# Side-chain preferences of a nanobody designed against a YCII-related protein

The target is a YCII-related domain-containing protein from the Rhizobium/Agrobacterium group. The site is largely helical, with acidic side chains beside a small nonpolar patch, and the binder is a 114-residue nanobody. Every structure described here, like every gain, loss or neutral effect, is a computational estimate rather than a measurement.

Target sequence: MLAIRFALSDPAKADERNALVDEHKAHLRSGHVSILQSGPINDASGVYCGGVVVASVGSMDEMRQFSERDPFVMHGVYSSVSIYEWRPTISNRD

Starting nanobody: QVQLQESGGGLVQAGGSLRLSCAASGSTSSIESMGWYRQAPGKQREFVAISFSGRTYTAGSVKGRFTISRDNAKNTVYLQMNSLEPEDTAVYYCNVRADYQLYWGQGTQVTVSA

Structure prediction before any mutation:
Amino acid sequence: MLAIRFALSDPAKADERNALVDEHKAHLRSGHVSILQSGPINDASGVYCGGVVVASVGSMDEMRQFSERDPFVMHGVYSSVSIYEWRPTISNRD
Amino acid sequence: QVQLQESGGGLVQAGGSLRLSCAASGSTSSIESMGWYRQAPGKQREFVAISFSGRTYTAGSVKGRFTISRDNAKNTVYLQMNSLEPEDTAVYYCNVRADYQLYWGQGTQVTVSA
Repeated sequence: MLAIRFALSDPAKADERNALVDEHKAHLRSGHVSILQSGPINDASGVYCGGVVVASVGSMDEMRQFSERDPFVMHGVYSSVSIYEWRPTISNRD
Repeated sequence: QVQLQESGGGLVQAGGSLRLSCAASGSTSSIESMGWYRQAPGKQREFVAISFSGRTYTAGSVKGRFTISRDNAKNTVYLQMNSLEPEDTAVYYCNVRADYQLYWGQGTQVTVSA
């Protein structure tokens, strides 16, 4: 099944984000879940405000546990985290 | 489980120095990072410094004055605080991440008088 994590970064935590970004990337590349896509998101003004992960998982609990172990979650860099099952119905190649 | 013991706080005059220590015991083989946060009365807890994977990061507000170091053989993290200012007055908390768990020390008071 596919899961999507939508996370918003706390703007007051920029120092923590800078300190932990390499650990966060290592967690995403760890292979604990199969990442299909991951990337930062910007608000309507083009300013960085968080990140999205799309992963192949065996259960939604697997995605929740993966998210809980993310250094950005553990250290409060993300102020908001939402996790949903993602069921794509339209997929364009390219 | 990881237990944390902080030490080295106290009262110091502005311009002085203190060295904080935090020793971890218990299941220490799983320690990933060690660091420091601080909280002044009526304010939110604020990041100070972290050490992981042989690298260190220090918050902009204390960069150049505070230095984090780590002794992996002793499972101990240090915070050398130089050129202390009254604004550095806070409870300083040791923070350890190990085995997907986040551990906090009890805190040690640092008071900087004019």

Numbering runs sequentially along each chain and follows no antibody scheme. In the starting binder's CDR2, Phe52 rests against target Glu23, Arg55 forms a salt bridge with Asp22, and Tyr57 covers Asn18 and Ala19. In CDR3, Arg97 pairs with target Glu23 and reaches Pro71, Met74 and His75, Tyr100 meets His32 and Arg69, and Leu102 lies against Met74 and His75. Each mutant is compared with the template, the best design up to that point.

## The CDR2 and CDR3 contact surfaces

Introduced into the template, Y57F+Y100D produces a large loss in predicted binding. Binder Tyr57 originally lies over target Asn18 and Ala19, while Tyr100 hydrogen-bonds to target His32 and leans on Arg69. The mutant cannot be placed reliably, so its contacts are unknown. Aspartate might seem to suit a nearby arginine, but it sacrifices a broad ring, and phenylalanine lacks tyrosine's hydroxyl. Either change could be responsible.

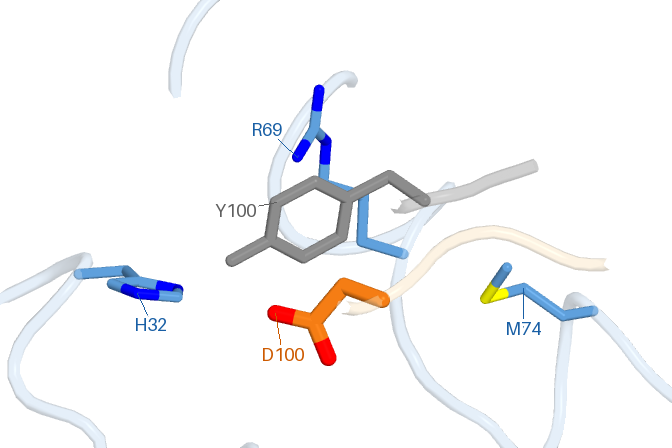
Y100D is shown near target His32, Arg69 and Met74, with the old side chain gray, the new one orange and target residues blue. Throughout, dashed lines are the polar contacts of just the one model drawn; the text goes by what most predictions agree on, which may be fewer bonds.

Swapped into the template, I50Q+F52H+L102N is predicted to impair binding severely. Beforehand, binder Ile50 grazes target Ala19, Leu20 and His75, Phe52 meets Glu23, and Leu102 covers Met74 and His75. Afterwards, no dependable binding geometry emerges. Each change makes a hydrophobic side chain polar, so the loss of nonpolar packing is a plausible cause.

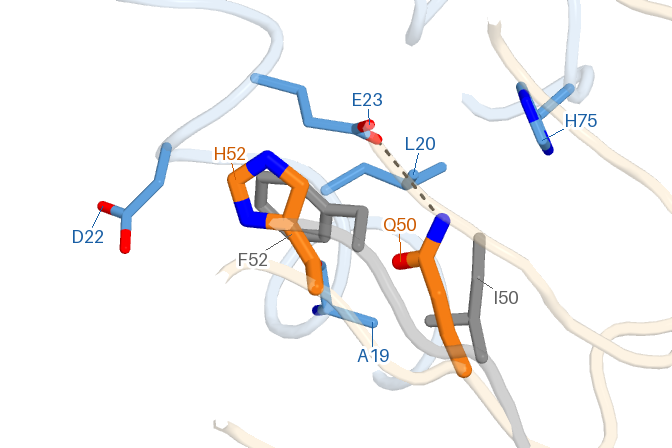
I50Q+F52H is shown with target Ala19, Leu20, Asp22, Glu23 and His75.

Once Y57R+R97Y+L102F is in the sequence, affinity is expected to be much lower. Binder Arg97 supplies a salt bridge to target Glu23 and a hydrogen bond to His75, and neutral tyrosine cannot reproduce the charge pairing. The other changes bring a charge toward target Asn18 and Ala19 and a bulkier ring toward Met74. With the mutant's placement uncertain, their effects remain unresolved.

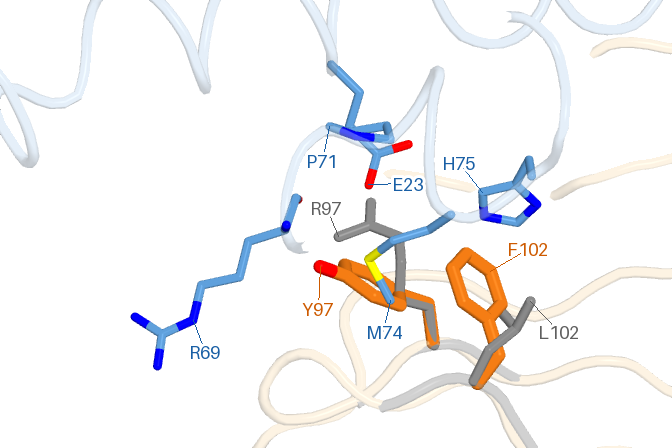
R97Y+L102F is laid onto the template's pose beside target Glu23, Arg69, Pro71, Met74 and His75.

For the T58V mutant, computed affinity increases relative to the template. Neither threonine nor valine at this CDR2 position keeps steady contact with the target, but the adjacent binder Tyr57 gains packing and a hydrogen bond with target Asp15. Replacing a hydroxyl with a methyl group may therefore act indirectly, by adjusting how the neighbouring ring sits. T58V is carried forward.

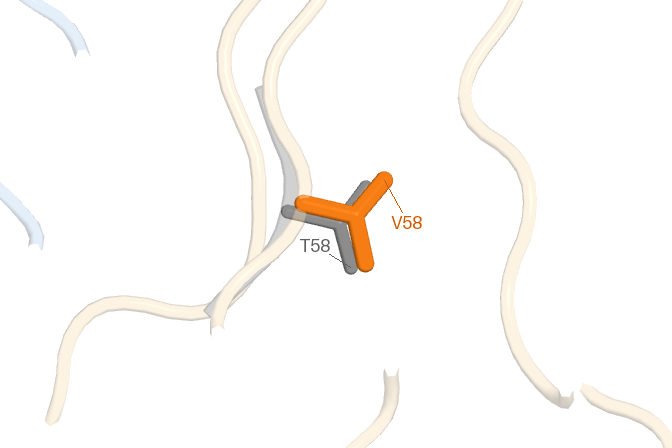
T58V is shown with no target residue close enough to be drawn.

Introduced into this new template, Y57L+Y100F produces a steep loss in modelled binding. Binder Tyr57 now engages target Asp15 as well as Asn18 and Ala19, and Tyr100 rests on target Arg69. The mutant has no trustworthy bound arrangement. Both replacements are hydrophobic and lack the hydroxyl, suggesting that nonpolar bulk alone is insufficient at one or both positions.

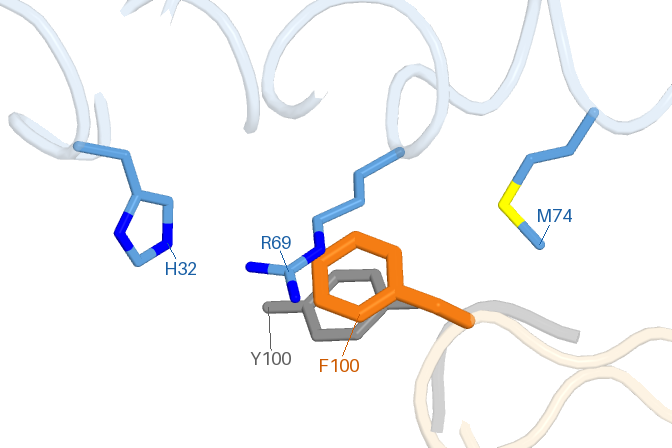
Y100F is superimposed on the template's pose near target His32, Arg69 and Met74.

## Around target Glu23, Met74 and His75

Swapped into the template, the Q101K change does not appreciably alter predicted binding. Glutamine at this CDR3 position only brushes target Met74, and lysine does the same. The added charge apparently finds no partner, and the template keeps Gln101.

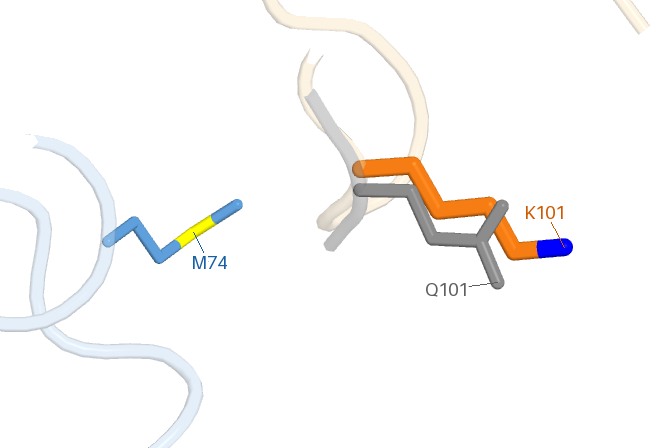
Q101K is shown beside target Met74.

Once R97Y+Q101E is present, computed affinity is far lower. Binder Arg97 ties target Glu23 to the patch formed by Pro71, Met74 and His75, whereas binder Gln101 is peripheral. No convincing complex is obtained for the mutant. Removing a positive charge while adding a negative one probably suits this acidic site poorly.

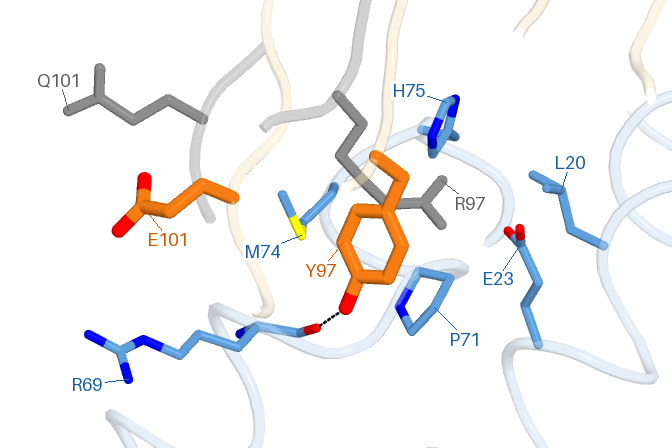
R97Y+Q101E is shown with target Leu20, Glu23, Arg69, Pro71, Met74 and His75.

For the I50Q+F52H+Y57N mutant, predicted affinity decreases relative to the template. Binder Gln50 goes beyond isoleucine's glancing contacts, touching target Leu20 and hydrogen-bonding to Glu23. Binder His52 preserves the contact with Glu23, and framework Tyr37 gains one with target Glu16. However, binder Asn57 reaches only target Ala19, giving up tyrosine's hold on Asp15 and Asn18. That loss may outweigh the gains, and the changes are discarded.

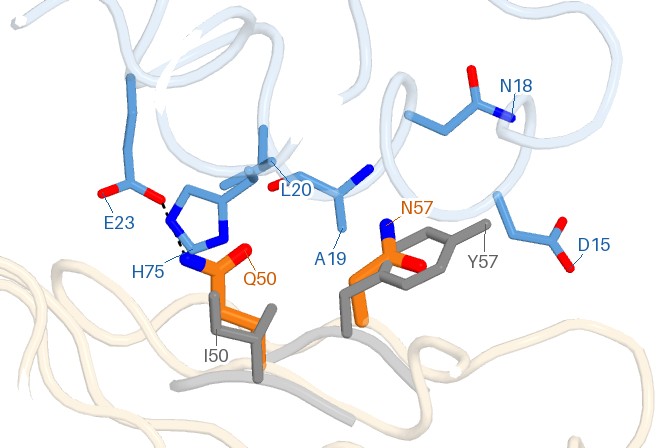
I50Q+Y57N is shown with target Asp15, Asn18, Ala19, Leu20, Glu23 and His75.

Introduced into the template, N95H+L102S produces a large predicted loss in binding. In CDR3, Asn95 scarcely reaches target His75, while Leu102 sits against Met74 and His75. The mutant's position on the target is unresolved. Serine offers little of leucine's nonpolar surface, which may matter beside methionine, although the larger histidine could also be at fault.

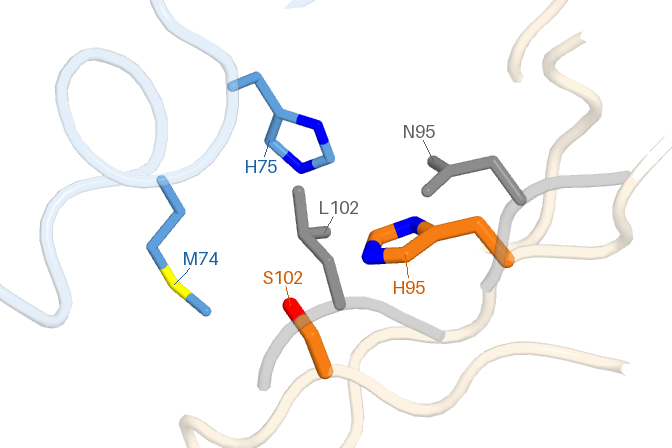
N95H+L102S is shown beside target Met74 and His75.

## CDR2 and the margins of the interface

Swapped into the template, F52L+R55K boosts predicted binding. Binder Leu52 contacts target Glu23 as phenylalanine does, and Lys55 keeps the salt bridge to target Asp22 without arginine's additional packing. Binder Tyr57 meanwhile loses its hydrogen bond and packing with target Asp15, so the contacts do not explain the gain. Both changes conserve the character of their positions, one hydrophobic and one cationic, and both enter the template.

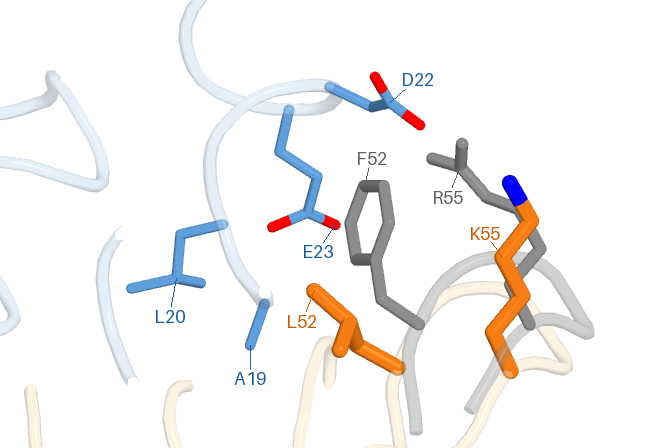
F52L+R55K is shown with target Ala19, Leu20, Asp22 and Glu23.

Once S30G+Q101K is in the sequence, affinity is expected to be essentially unchanged. Binder position 30, in CDR1, has no lasting target contact as serine or glycine, and position 101 again only skims target Met74 with either side chain. Both appear marginal to the interface, and the template stays as it is.

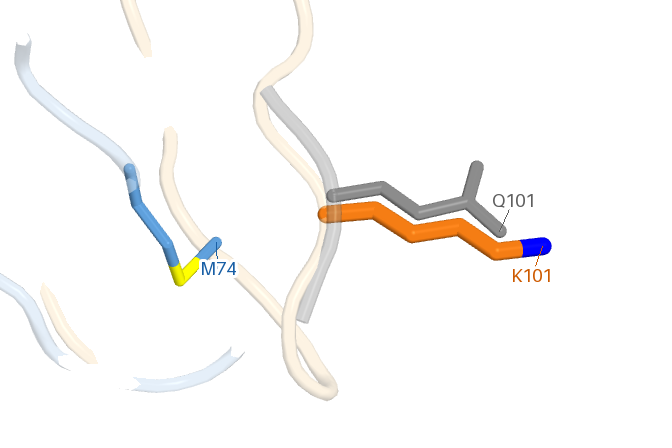
Q101K is shown next to target Met74.

For S30G alone, computed affinity roughly matches that of the template. Glycine allows more backbone freedom, but like serine it makes no stable contact with the target here. This mutant is not adopted.

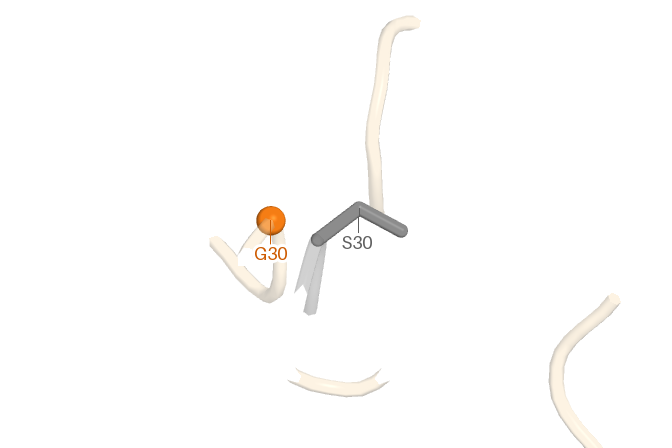
S30G is shown with no target residue near enough to appear.

Introduced into the template, A59I produces no net change in predicted binding. Isoleucine turns alanine's faint contact with target Asp15 into firmer packing. Binder Tyr57 regains its hydrogen bond and packing there, and framework Phe47 gains contact with target Ala19, but the backbone of binder Gly60 loses its hydrogen bond to Asp15. These effects may cancel, and Ala59 is retained.

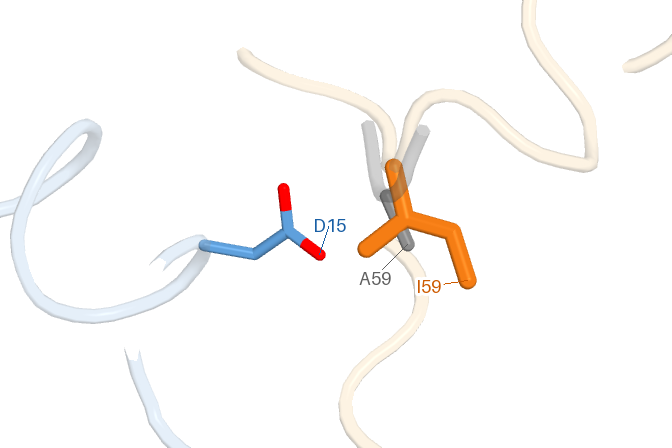
A59I is shown beside target Asp15.

## CDR3 and the neighbouring loops

Swapped into the template, the R97Y change sharply impairs modelled binding. Binder Arg97 pairs with target Glu23, lies against Met74 and His75, and hydrogen-bonds to His75, whereas the tyrosine mutant cannot be positioned with confidence. Here the change is isolated, and it could by itself account for the losses in the earlier mutants containing it. Arginine's charge and flexible reach are probably what tyrosine fails to replace.

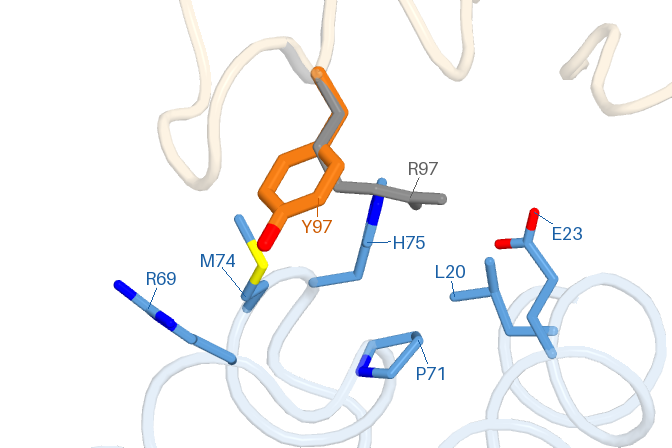
R97Y is laid onto the template's pose among target Leu20, Glu23, Arg69, Pro71, Met74 and His75.

Once Y57R+Y100H+L102Y is in place, predicted affinity is far lower. In the template, Tyr57 covers target Asn18 and Ala19, Tyr100 meets Arg69, and Leu102 meets Met74. The mutant yields no reliable complex. Its replacements are all more polar and differently shaped, which may disrupt that packing, but none can be singled out.

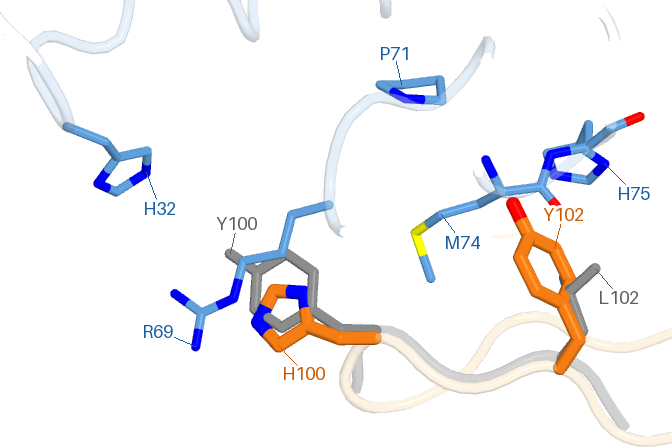
Y100H+L102Y is shown with target His32, Arg69, Pro71, Met74 and His75.

For the S30G+E32S+S53T mutant, computed affinity increases relative to the template. Binder position 30 still has no steady contact. In CDR1, Ser32 lightly touches target Glu23, which the glutamate does not, while in CDR2, Thr53 gives up serine's slight contact with that residue. Binder Leu52 shifts from target Glu23 to Leu20, a more natural hydrophobic partner. This repacking may help, as may removing a negative charge near an acidic helix. S30G is neutral alone, which points toward E32S, S53T or the combination, and all three changes are kept.

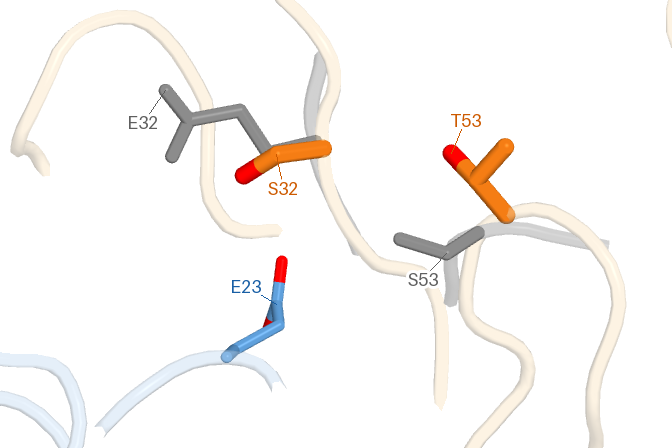
E32S+S53T is shown near target Glu23.

## What the site favors

The best design carries S30G+E32S+F52L+S53T+R55K+T58V. It is predicted to bind far better than the starting nanobody, although its interface is modelled with only moderate confidence.

Final nanobody: QVQLQESGGGLVQAGGSLRLSCAASGSTSGISSMGWYRQAPGKQREFVAISLTGKTYVAGSVKGRFTISRDNAKNTVYLQMNSLEPEDTAVYYCNVRADYQLYWGQGTQVTVSA

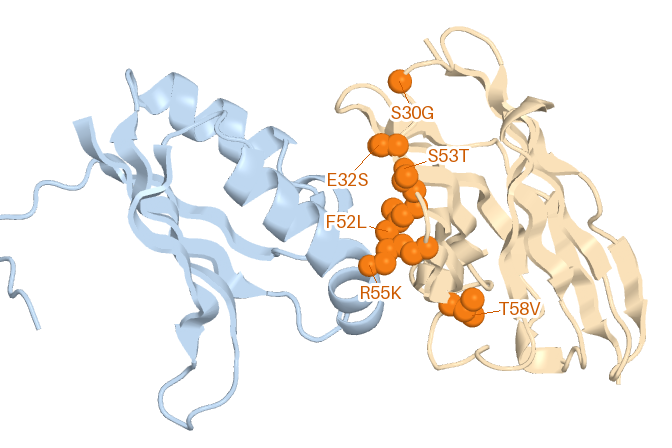
The whole final complex is shown with the target pale blue, the binder pale orange and the side chains that differ from the start as orange spheres.

The predictions favor positive side chains opposite the target's acidic helix. The clearest case is binder Arg97, which links target Glu23 to Met74 and His75. Binder position 55 pairs with target Asp22 as either arginine or lysine, and lysine is preferred when accompanied by leucine at position 52, which in the final design rests on target Leu20.

Around these charges, the predictions favor keeping binder Tyr57, which in the final design covers target Asp15, Asn18 and Ala19 and hydrogen-bonds to Asp15. They also favor binder Tyr100 against target Arg69 and Met74, and an aliphatic Leu102 against Met74. Every mutant altering these positions fares worse, though none isolates a single change. Framework Phe47 and the Gly60 backbone complete the contact around target Asp15, but remain untested.

The predicted gains come from modest changes in and beside CDR2, including Val58, and possibly from removing the acidic side chain at binder position 32. The changes to avoid are tyrosine in place of Arg97 and combinations that replace the binder's Tyr57, Tyr100 or Leu102.